# Redesigning a minibinder against a Streptomyces PIN domain-containing protein

The target was a PIN domain-containing protein from Streptomyces, or possibly one domain of it.

Target sequence: MTELDAGPLDGTAMVADSFALYALATEHSDAARQLYAALQRGRLTLTVSTLAVATASAMRTCWDEYCPERHRPDSATLVRRLCTGPGVEVADMSVEASVAAGRLYASSSAVRIEGPEVLSSCHSVVLAQELGRDVLTVPRAAYCYSGSAVQELRCRTVLF

Starting minibinder sequence: GPSKEEVEEPLRDIGDWMIKNYPDEKEITAEILKFMRYIIEKYGGDNKEELYKIIDEVKEALA

All structures and outcomes described here are computed predictions that have not been checked by experiment.

## Step 1: isoleucine 32 to arginine, phenylalanine 35 to leucine

These changes to the binder's second helix sharply decreased predicted affinity, leaving the starting design as the incumbent, the best so far. Ile32 had rested against the target's Pro139 and Ala142, and Phe35 against its Arg140 and Tyr143. The variant could not be placed reliably. A charged arginine plausibly suited the nonpolar patch poorly, although neither change was tested alone.

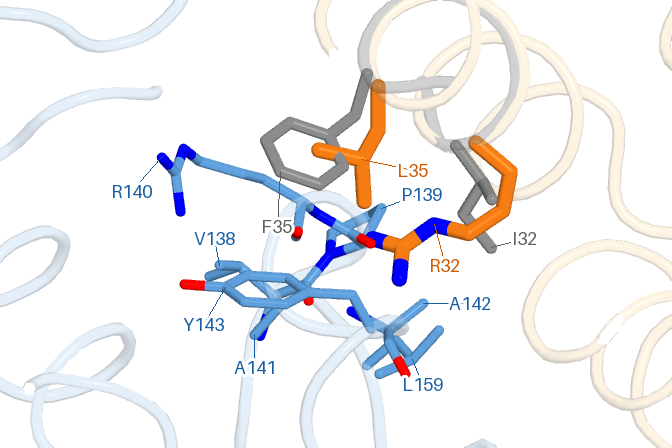
Isoleucine 32 to arginine and phenylalanine 35 to leucine, overlaid on the earlier pose, with old side chains gray, new ones orange and target residues, including Pro139, Arg140 and Ala142, blue. Throughout, dashed lines are the polar contacts of just the one model drawn; the text goes by what most predictions agree on, which may be fewer bonds.

## Step 2: isoleucine 32 to threonine, lysine 34 to tyrosine

Predicted affinity again decreased greatly, and the pair was dropped. The binder's Lys34 had touched target Tyr66, but no dependable binding arrangement emerged for the variant. Threonine, smaller and more polar than isoleucine, may have covered target Pro139 and Ala142 less well.

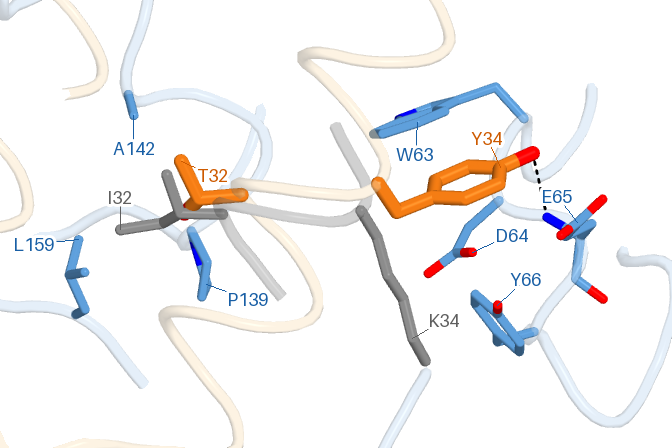
Isoleucine 32 to threonine and lysine 34 to tyrosine, near target Tyr66, Pro139 and Ala142.

## Step 3: tryptophan 17 to leucine, tyrosine 43 to methionine

A large decrease in predicted affinity ruled out this pair. On the binder's first helix, Trp17 had spanned target Ala142, Tyr145, Ser146, Gln151, Thr157 and Leu159. On the second, Tyr43 had hydrogen-bonded to target Glu114 and the Ile113 backbone. The variant's placement was uncertain, but leucine probably could not replace the broad ring.

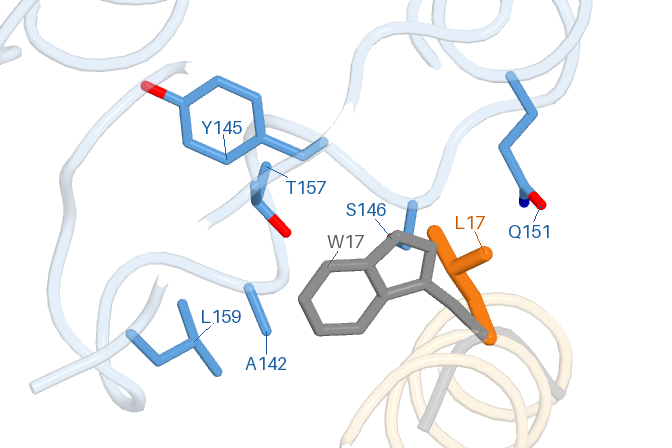
Tryptophan 17 to leucine, overlaid on the earlier pose beside target Ala142, Tyr145 and Leu159.

## Step 4: glutamate 9 to glutamine, isoleucine 14 to tryptophan

These first-helix changes decreased predicted affinity and were discarded. Gln9 still touched target Ser109 but lacked glutamate's salt bridge to Arg112. Ile14 had contacted target Ala142 and Tyr143; Trp14 kept Tyr143 and hydrogen-bonded to Ser146, but left Ala142. Binder Tyr43 also lost its bond to target Glu114, suggesting that the bulkier ring may have shifted the fit.

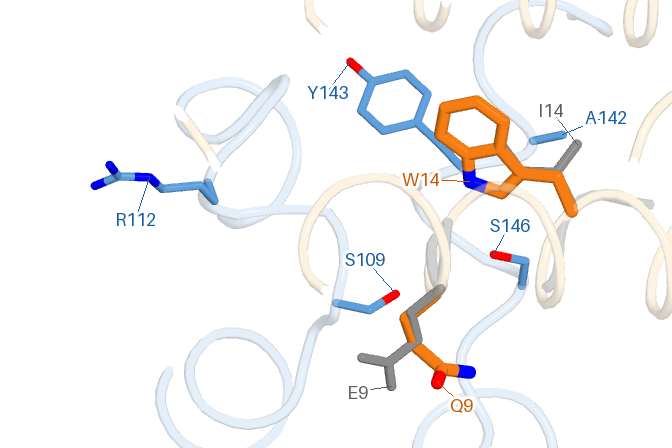
Glutamate 9 to glutamine and isoleucine 14 to tryptophan, with target Arg112, Tyr143 and Ser146.

## Step 5: glutamate 9 to lysine, glutamate 27 to arginine

Predicted affinity increased, and both changes entered the incumbent. Lys9 gave up the salt bridge to target Arg112 and only grazed Ser109. On the second helix, where Glu27 had lacked a steady partner, Arg27 hydrogen-bonded to the backbone of target Phe160. Arginine's reach may have helped, though the two contributions could not be separated.

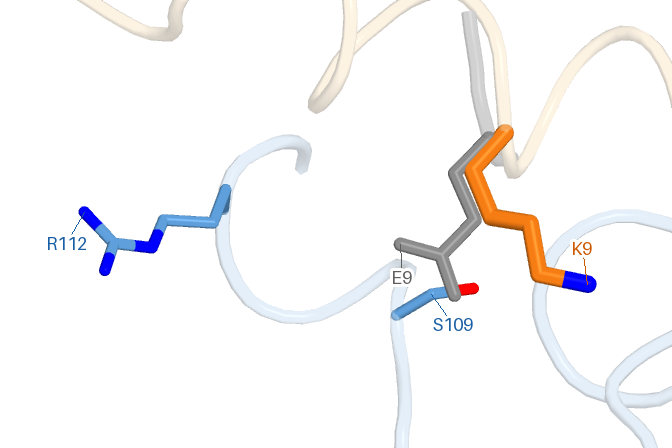
Glutamate 9 to lysine, beside target Ser109 and Arg112.

## Step 6: isoleucine 14 to tyrosine, glutamate 31 to aspartate

Against the new incumbent, predicted affinity decreased steeply, so neither change survived. Binder Ile14 had lain against target Ala142 and Tyr143, and binder Glu31 against target Pro139. The new contacts could not be assigned with confidence. Like tryptophan, tyrosine may have been too large for position 14, while aspartate offered less reach at 31.

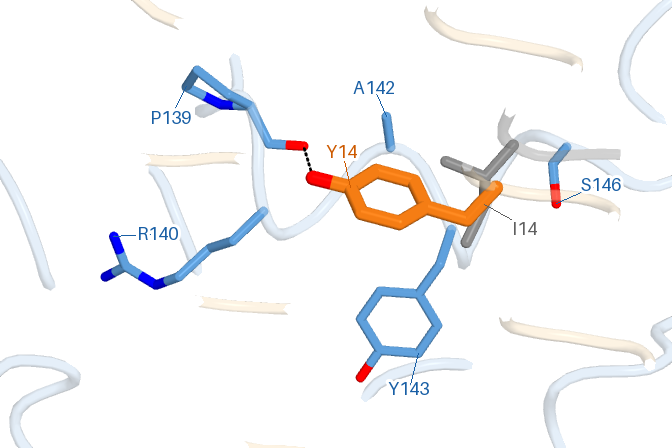
Isoleucine 14 to tyrosine, near target Ala142, Tyr143 and Ser146.

## Step 7: aspartate 13 to leucine, tryptophan 17 to isoleucine

The incumbent stayed, as this pair greatly decreased predicted affinity. Binder Asp13 had touched target Ser146, part of the broad surface under binder Trp17. No trustworthy complex was obtained, but another setback with an aliphatic residue at 17 suggested that a ring mattered there.

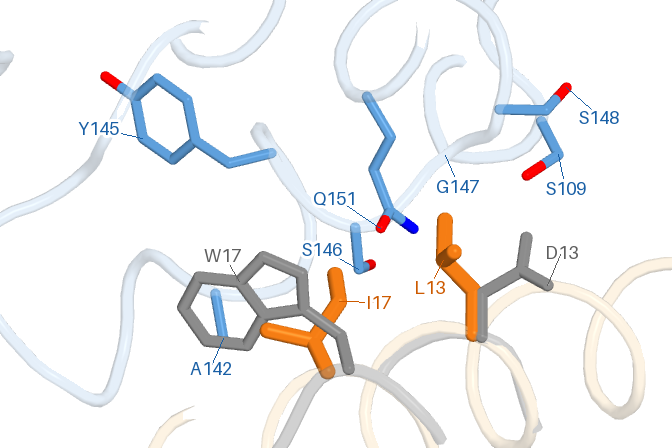
Aspartate 13 to leucine and tryptophan 17 to isoleucine, overlaid on the earlier pose near target Tyr145 and Ser146.

## Step 8: lysine 34 to tyrosine, phenylalanine 35 to leucine

Predicted affinity was essentially unchanged, and the pair was not kept. Tyr34 lost lysine's salt bridge to target Asp64 and its contact with Tyr66. Leu35 retained phenylalanine's target partners, Arg140 and Tyr143, and added Ala142. Tolerance of both changes pointed to the loss of binder Ile32 as the likelier problem in steps 1 and 2.

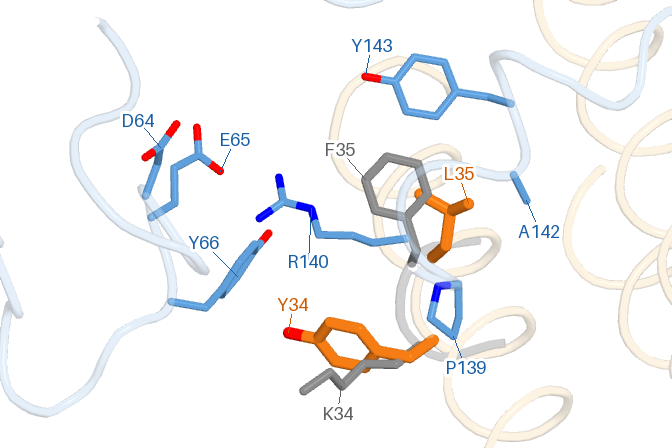
Lysine 34 to tyrosine and phenylalanine 35 to leucine, with target Asp64, Tyr66, Arg140 and Tyr143.

## Step 9: aspartate 13 to tryptophan, tyrosine 22 to phenylalanine

This combination brought a large decrease in predicted affinity and was set aside. The binder's loop residue Tyr22 had touched target Leu159 and hydrogen-bonded to the Thr157 backbone. Phenylalanine lacks tyrosine's hydroxyl, and tryptophan at 13 might have crowded target Ser146. With the variant's position unresolved, either explanation remained possible.

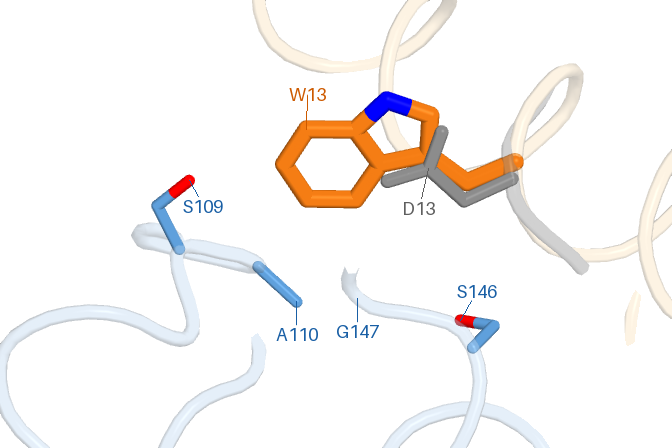
Aspartate 13 to tryptophan, near target Ser109, Ser146 and Gly147.

## Step 10: proline 10 to isoleucine, phenylalanine 35 to glutamate

An increase in predicted affinity made this variant the incumbent. Ile10 touched target Ile113, as proline had, and may have suited the first helix better because proline cannot donate a backbone hydrogen bond. Glu35 lost contact with target Tyr143 but stayed against Arg140 and added a salt bridge to it. Either change could have supplied the gain.

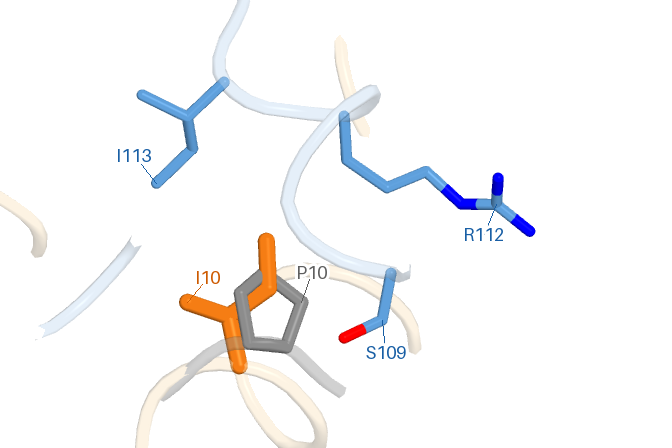
Proline 10 to isoleucine, beside target Ser109, Arg112 and Ile113.

## Step 11: arginine 27 to valine, tyrosine 43 to phenylalanine

These changes left predicted affinity about level and were not adopted. Val27 lost the hydrogen bond to the backbone of target Phe160, while Phe43 leaned on target Ile113 as tyrosine had. This cast doubt on the Arg27 bond as the explanation for step 5.

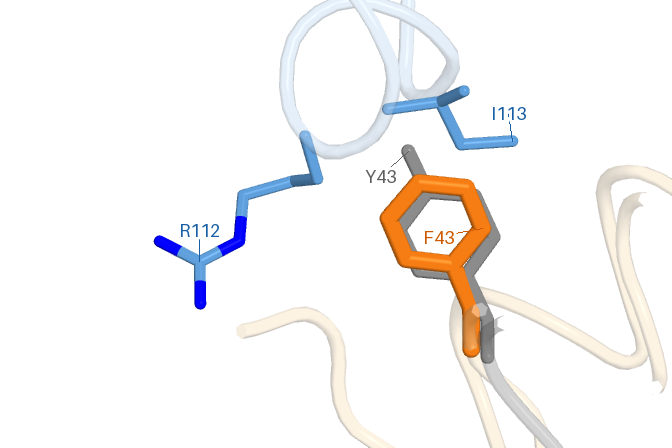
Tyrosine 43 to phenylalanine, with target Arg112 and Ile113.

## Step 12: tryptophan 17 to tyrosine, tyrosine 38 to valine

Together these increased predicted affinity, and both were carried forward. Tyr17 kept a ring against target Ala142, Tyr145 and Ser146, trading the Gln151 contact for a hydrogen bond to Thr157. On the second helix, Tyr38 had only brushed target Glu65 and Arg140, and Val38 made no lasting contact. A ring with a hydroxyl plausibly suited the partly polar site around 17, though valine may also have contributed.

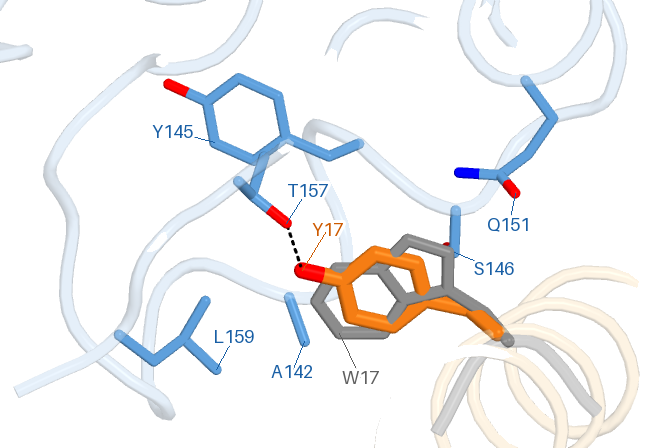
Tryptophan 17 to tyrosine, among target Ala142, Tyr145, Ser146 and Thr157.

## Step 13: glutamate 6 to aspartate, isoleucine 14 to threonine

Predicted affinity decreased with these smaller first-helix residues, so the incumbent held. Asp6 still touched target Arg112 but lost the salt bridge, perhaps through shorter reach. Thr14 remained against target Ala142 and Tyr143, with less nonpolar surface to offer. New contacts from binder Lys9 to target Ser109 and binder Ile39 to target Tyr143 apparently did not compensate.

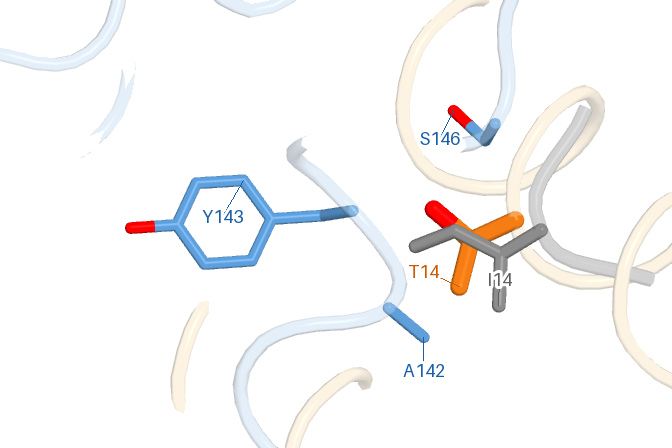
Isoleucine 14 to threonine, beside target Ala142, Tyr143 and Ser146.

## Step 14: isoleucine 10 to leucine, tyrosine 22 to lysine

The pair was rejected after a sharp decrease in predicted affinity. Leu10 added target Ala110 to its partners Ser109 and Ile113, whereas Lys22 lost tyrosine's hydrogen bonds to target Thr157 and its packing against Leu159, the likelier cost. Elsewhere, binder Ile39 left target Ile113, while binder Asp13 and Lys20 gained hydrogen bonds to target Ser109 and the Gln151 backbone, respectively.

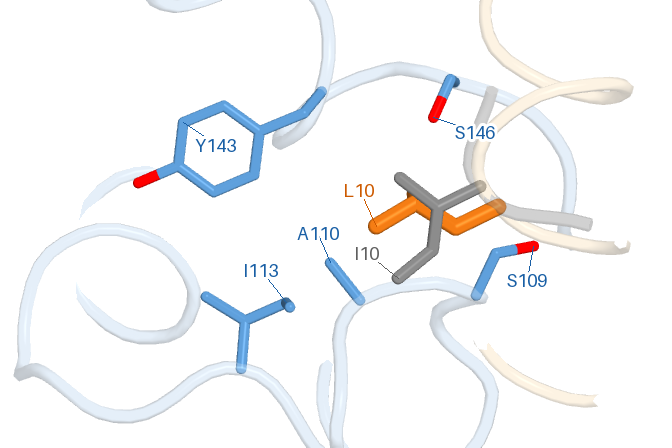
Isoleucine 10 to leucine, near target Ser109, Ala110 and Ile113.

## Step 15: isoleucine 10 to valine, tyrosine 43 to alanine

Predicted affinity held roughly steady, and the incumbent was retained. Val10 preserved the contacts with target Ser109 and Ile113. Ala43 scarcely reached that isoleucine and lost tyrosine's hydrogen bond to its backbone, suggesting that binder Tyr43 mattered less than its contacts implied.

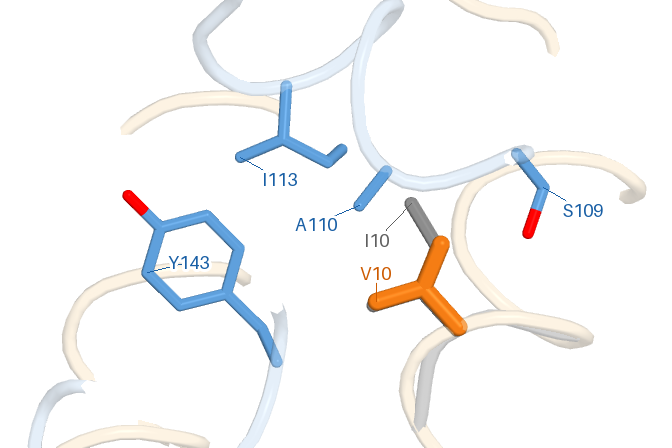
Isoleucine 10 to valine, near target Ser109, Ala110 and Ile113.

## Step 16: isoleucine 10 to leucine, tyrosine 17 to glutamate

This pairing decreased predicted affinity and was not kept. Leu10 again added target Ala110. Glu17 touched and hydrogen-bonded to target Gln151 but abandoned Ala142, Tyr145, Ser146 and Thr157, consistent with a need for a ring. Other contacts shifted too: binder Glu6 left target Arg112, binder Tyr22 lost its bond to the target's Thr157 backbone, and binder Ile39 moved from target Ile113 to Tyr143.

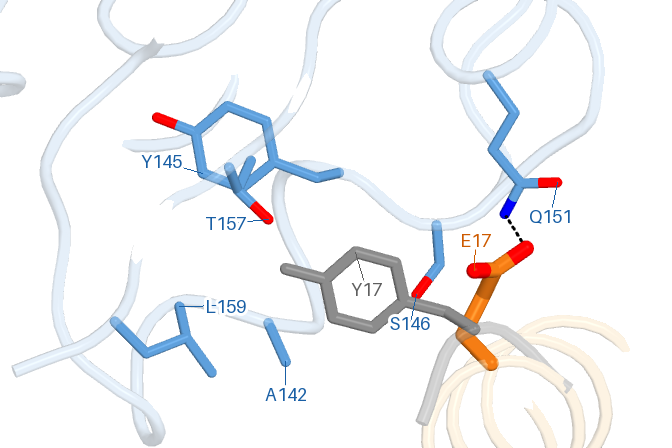
Tyrosine 17 to glutamate, among target Tyr145, Gln151 and Thr157.

## The final design

The best design came from step 12, with predicted affinity far above the start. It carried glutamate 9 to lysine, proline 10 to isoleucine, tryptophan 17 to tyrosine, glutamate 27 to arginine, phenylalanine 35 to glutamate and tyrosine 38 to valine.

Final sequence: GPSKEEVEKILRDIGDYMIKNYPDEKRITAEILKEMRVIIEKYGGDNKEELYKIIDEVKEALA

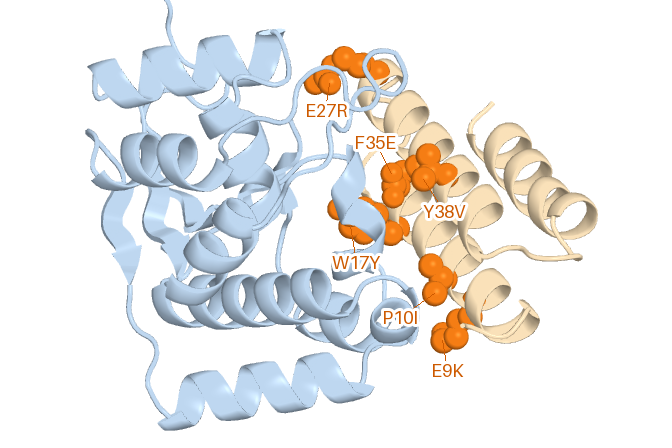
The whole final complex, with the target pale blue, the binder pale orange and side chains that differ from the start as orange spheres.

## What this target wants from a binder

Because changes came in pairs, preferences at single positions remain inferences. The predictions favored a nonpolar center, with binder Ile14 and Ile32 covering target Pro139, Ala142 and Tyr143. Beside it, they favored aromatic residues at binder positions 17 and 22, particularly tyrosines able to hydrogen-bond to target Thr157. They also favored isoleucine or valine at binder position 10 against target Ile113, and glutamates at 6 and 35 facing target Arg112 and Arg140. Binder positions 27, 34 and 43 appeared more forgiving, and the salt bridge from position 9 dispensable.

Within the binder, the predictions argued against large rings or threonine at 14, arginine or threonine at 32, aliphatic or acidic residues at 17, and phenylalanine or lysine at 22.